# An antibody Fv against a Saprospiraceae single-stranded DNA-binding protein

The target was a single-stranded DNA-binding protein from a Saprospiraceae bacterium.

Target sequence: MKNLFNTVQLIGHLGQKPEIFTLETGRMVARVSLATNEQYYSSSGEKVNNTSWHNLVAWDKKANFLEKYFAKGNRVLVHGRIATRQYEDKNGIKRNVTEVIVSDLMKFDKSEV

Starting Fv, numbered sequentially along each chain: VH: QVQLVQSGGGLVKPGGSLRLSCAASGFTINSYDMSWIRQAPGKGLEWVSDIYPRPNETEYADFVKGRLTISRDNVKNSMYLHMNSLRVEDTAVYYCARDKKGYDVWGQGTLVTVSA VL: EIVMTQSPGTLSLSPGETATLSCRASQMVQSFLLAWYQQRRGQAPRLLIYGASKRATDTPDRFRGSGSGTDFILTISRLEPEDFAVYYCQYYDLNYNTFGQGTKLEIK

All structures and outcomes here are computed predictions, untested by experiment.

## The aromatic patch and nearby lysines

The first candidate combined heavy D99R with light F32D, and predicted affinity fell sharply. Heavy D99 had formed a salt bridge with target K68, while light F32 had rested against target F65, Y69, F70 and K107. The candidate could not be placed reliably on the target, so its contacts were unknown. Like charges meeting at the lysine, or a carboxylate intruding on the aromatic patch, could each have been responsible.

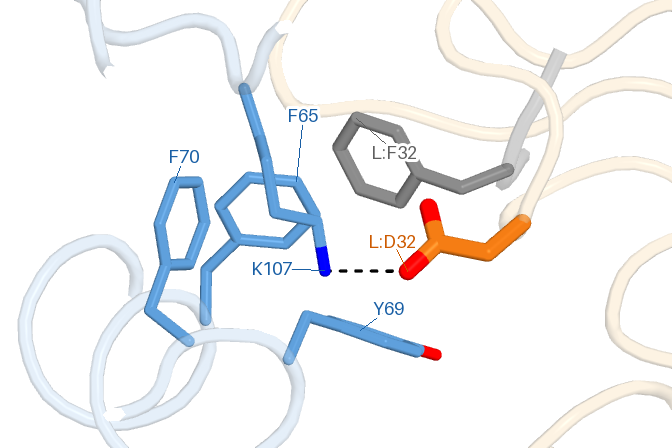
Light F32D beside target F65, Y69, F70 and K107, with the old side chain in gray, the new one in orange and target residues in blue. In every panel, a dashed line is a polar contact in that particular model; only those that persist from model to model count as bonds in the text.

Heavy Y52F with light L94F was predicted to impair binding. Heavy F52 stayed against target K61. Light F94 kept the leucine's contacts with target K62 and F65 and reached target V102 to L105, but lost the backbone hydrogen bond to target K61. Heavy K101 also left target K68. The larger ring may have shifted the fit, and the starting design remained the current lead.

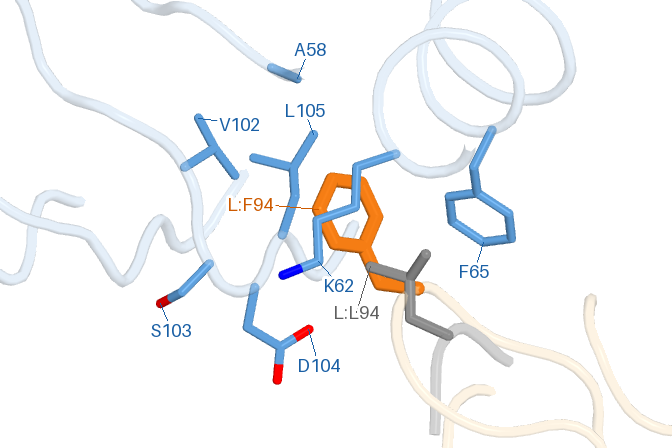
Light L94F with target K62, F65 and V102 to L105.

Heavy E59D and light Y92G together increased predicted affinity, and this candidate became the current lead. The shorter acid at heavy 59 preserved the salt bridge to target K61, and light 92 had no persistent target contact as either tyrosine or glycine. The contacts therefore did not explain the gain.

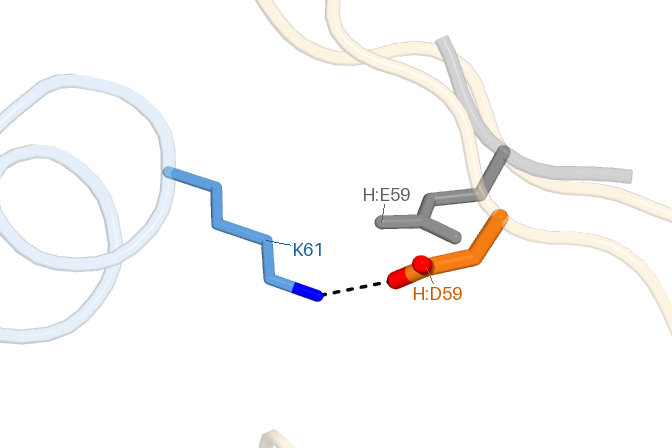
Heavy E59D beside target K61.

A candidate carrying heavy K100R and light F32L underperformed badly in silico. The backbone hydrogen bond between heavy 100 and target K68 dwindled to a marginal contact, and heavy K101 lost touch with that lysine. Light L32 still met target Y69 and K107 but no longer reached F70. Both substitutions kept the general character of their side chains, which suggested that shape mattered at one or both sites.

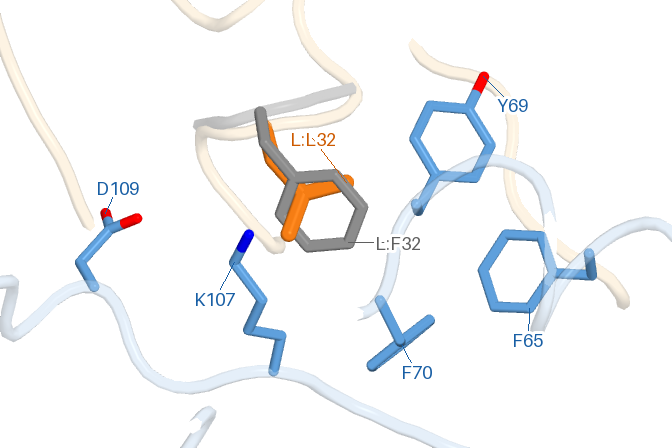
Light F32L with target F65, Y69, F70 and K107.

Light L33V with light L94E was predicted to be strongly deleterious. The smaller V33 retained contact with target F65 and Y69. Light E94 stayed against target K62 and F65 and made a backbone hydrogen bond to K61, but brought its negative charge close to target D104. That repulsion may have outweighed new contacts with target F65 and N64. Heavy P55 and K101 also lost their contacts with target D60 and K68, respectively.

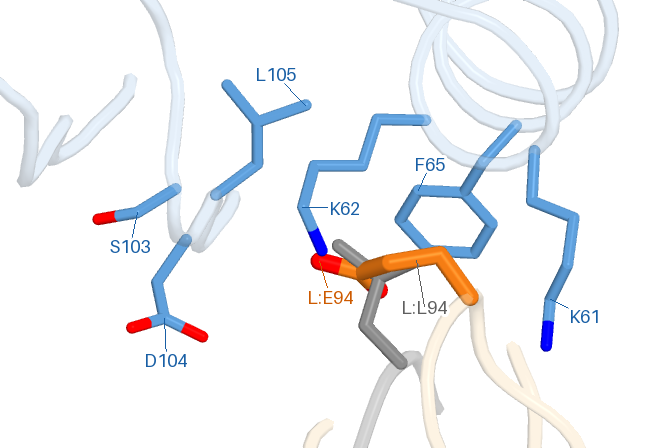
Light L94E among target K61, K62, F65 and D104.

## Around target K68 and D60

Predicted affinity decreased with heavy D99W and light N95R. Arginine turned the hydrogen bond between light 95 and target D104 into a salt bridge. Tryptophan hydrogen-bonded to target Y69, but gave up the aspartate's salt bridge and backbone hydrogen bond to target K68, while heavy K101 lost both K68 and Y69. The new interactions apparently did not make up for the weaker hold on this part of the helix.

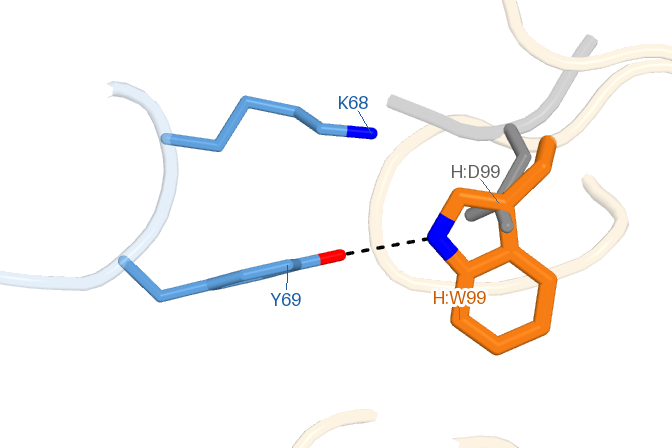
Heavy D99W beside target K68 and Y69.

The pairing of heavy D33W and heavy P53S was predicted to weaken binding. Heavy W33 lay against target K61, abandoning the aspartate's salt bridge to target K68. Heavy 53 only grazed the target as either residue, but its neighbor R54 moved close to the like-charged target R27, and heavy P55 and E57 lost nonpolar contact with target D60 and K61, respectively. Either the missing polar partner for K68 or the disturbed loop could have been the cause.

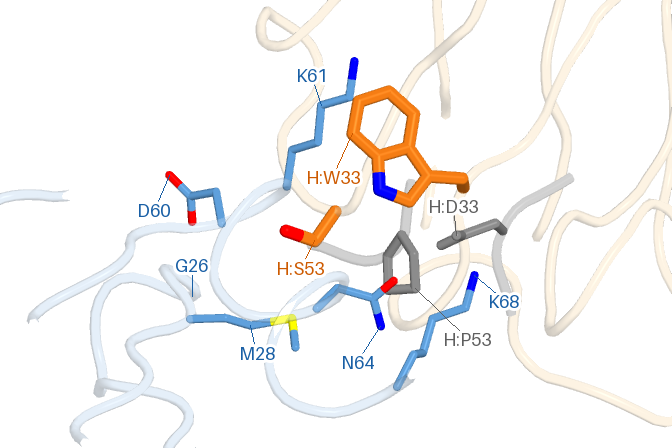
Heavy D33W and P53S with target G26, M28, D60, K61, N64 and K68.

Heavy P55S with light F32Y outperformed the current lead in silico and replaced it. Serine kept the proline's contact with target D60. Tyrosine remained against target Y69 and K107 and, although it lost F70, gained a hydrogen bond to the backbone of K107. Light L94 also recovered its backbone hydrogen bond to target K61. A ring with a polar tip plausibly suited this border between aromatic side chains and exposed backbone, though the serine may have contributed too.

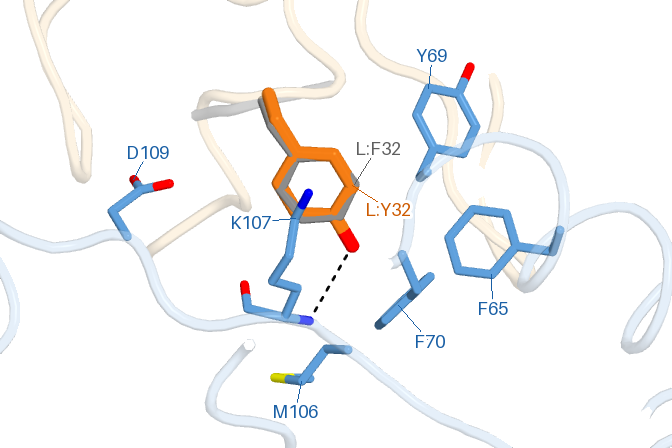
Light F32Y with target F65, Y69, F70 and K107.

## The light-chain loops and the target's last strand

Introducing acids through heavy Y52D and light Y32E was predicted to impair binding. They formed salt bridges with target K61 and K107, respectively, and heavy D50 also paired with K61. However, heavy D59 and light L94 lost their bonds to K61, and light 32 lost its hydrogen bond to the target K107 backbone. Exposed salt bridges compete with water, and these probably repaid too little for the loss of the rings and existing bonds.

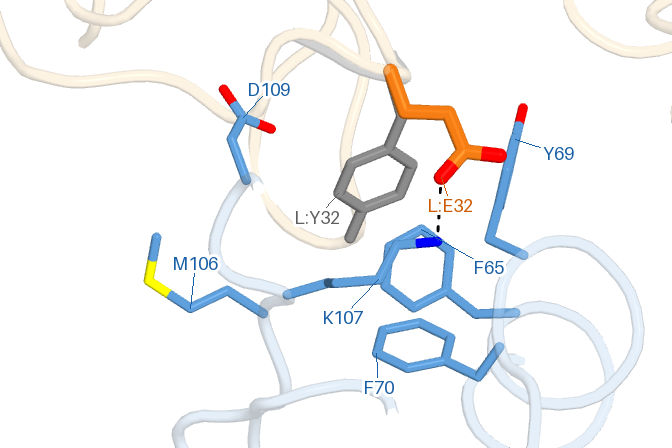
Light Y32E with target F65, Y69, F70 and K107.

Light Q30V combined with light L94F lowered predicted affinity. Glutamine had lain along target M106 and hydrogen-bonded to the backbone of K107, whereas the short, nonpolar valine only brushed that region. Light F94 again extended to target D104 and L105, and again lacked the backbone hydrogen bond to K61. Phenylalanine had thus repeated the same exchange with a different partner substitution, hinting that its extra surface came at a cost.

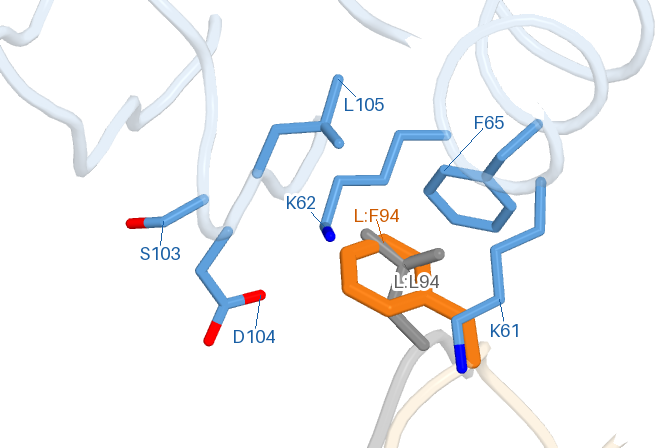
Light L94F with target K61, K62, F65, D104 and L105.

## The heavy-chain loop beside target M28

Heavy D33Q and heavy N56H were predicted to strengthen binding, and both were carried forward in the current lead. Glutamine kept a hydrogen bond to target N64 and replaced the salt bridge to K68 with a hydrogen bond, so a polar partner seemed sufficient there. Histidine reached target G26, where asparagine had made no lasting contact. Nearby, heavy R54 gained a backbone-to-backbone hydrogen bond with target M28, heavy S55 hydrogen-bonded to target D60, and heavy E57 settled against D60. The gain may have reflected better seating of the whole loop.

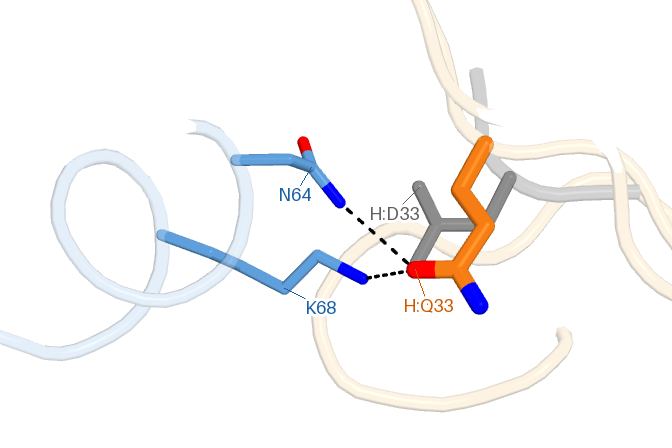
Heavy D33Q beside target N64 and K68.

With heavy S55Q and light S31H, predicted affinity dropped steeply. The serines had hydrogen-bonded to target D60 and D109, respectively, and neither replacement did so. Heavy Q55 touched target M28 and D60, while light H31 made only glancing contacts. Heavy R54 lost target T22 and its backbone bond to M28, and heavy H56 left target G26. Small hydroxyl side chains appeared to fit these acids better than larger polar ones.

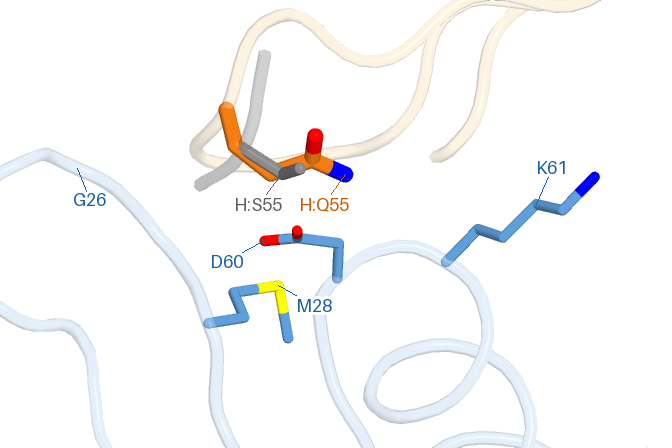
Heavy S55Q with target G26, M28, D60 and K61.

Heavy Y52M together with light L33W was predicted to weaken binding greatly. Methionine added target N64 to the contact with K61, and tryptophan added target F70 to F65 and Y69. Yet heavy R54 came away from target M28, backbone bond included. New hydrogen bonds appeared at target T22, G26 and F108, so the altered side chains may have pushed the Fv into a less favorable position.

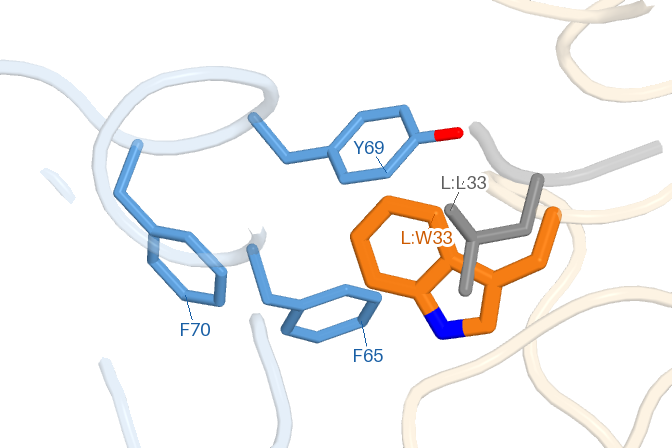
Light L33W against target F65, Y69 and F70.

## Around target K61

The candidate with heavy E57R and light Y32F underperformed in silico. Arginine converted a like-charge approach to target D60 into a salt bridge, but came near target R27 and lost the glutamate's contacts with K61, including the hydrogen bond to its backbone. Phenylalanine gained target F65 but lacked the hydroxyl to bond with the K107 backbone. Heavy R54 and D99 lost backbone hydrogen bonds to target M28 and K68, respectively. These losses probably outweighed the new charge pair.

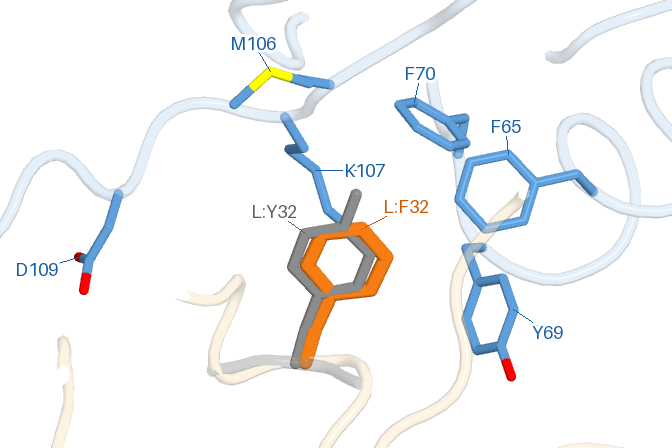
Light Y32F with target F65, Y69, F70 and K107.

Heavy D59H with light L94I was predicted to be highly deleterious. Histidine made little contact with target K61, where aspartate had formed a salt bridge. Isoleucine kept the backbone hydrogen bond and its contacts with target K61, K62 and F65, but fell short of D104 and L105, which leucine had reached in the current lead. Heavy R54 again left target M28. The missing charge, the earlier branching of isoleucine, or both may have unsettled the interface.

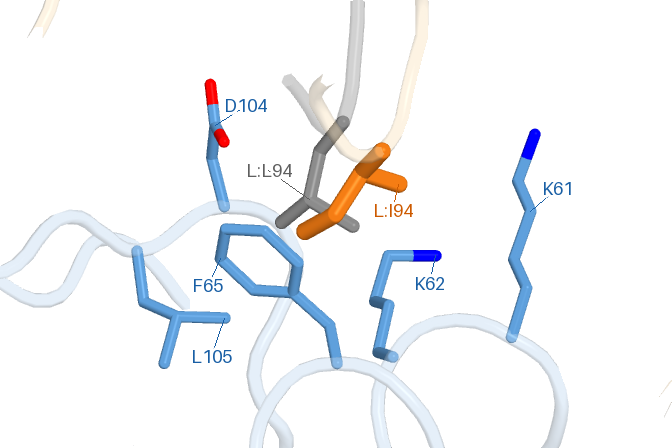
Light L94I with target K61, K62, F65, D104 and L105.

## What the target wants from a binder

The best design was the lead established by heavy D33Q and N56H. It also carried heavy P55S and E59D and light F32Y and Y92G, and its predicted binding was far stronger than that of the starting Fv, with a confidently modelled interface.

Final sequences: VH: QVQLVQSGGGLVKPGGSLRLSCAASGFTINSYQMSWIRQAPGKGLEWVSDIYPRSHETDYADFVKGRLTISRDNVKNSMYLHMNSLRVEDTAVYYCARDKKGYDVWGQGTLVTVSA VL: EIVMTQSPGTLSLSPGETATLSCRASQMVQSYLLAWYQQRRGQAPRLLIYGASKRATDTPDRFRGSGSGTDFILTISRLEPEDFAVYYCQYGDLNYNTFGQGTKLEIK

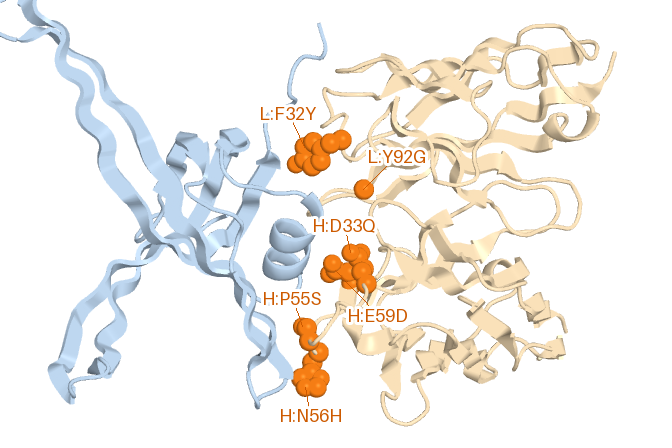
The final complex, with the target in pale blue, the binder in pale orange and side chains that differ from the start as orange spheres.

Because substitutions came in pairs, each positional preference remained an inference. Along the target's helix, the predictions favored a short acid at heavy 59 and tyrosine at heavy 52 for K61, with heavy E57 bonding to its backbone. For target K68 they favored aspartate at heavy 99, a polar glutamine at heavy 33, and contact from heavy K101. Around target F65 and Y69 they favored leucines at light 33 and 94, and tyrosine at light 32, whose hydroxyl could also reach the target K107 backbone.

At the edges, the predictions favored precise hydrogen bonds: serines at heavy 55 and light 31 for target D60 and D109, glutamine at light 30 for the K107 backbone, and asparagine at light 95 for D104. They also favored a heavy-chain loop that held R54 against target M28 and H56 against G26.

The predictions argued against removing the acids at heavy 59 and 99, placing acids at light 32 or 94, and enlarging the leucines or serines. Added contacts and salt bridges repeatedly failed to raise predicted affinity when existing hydrogen bonds were lost along the way.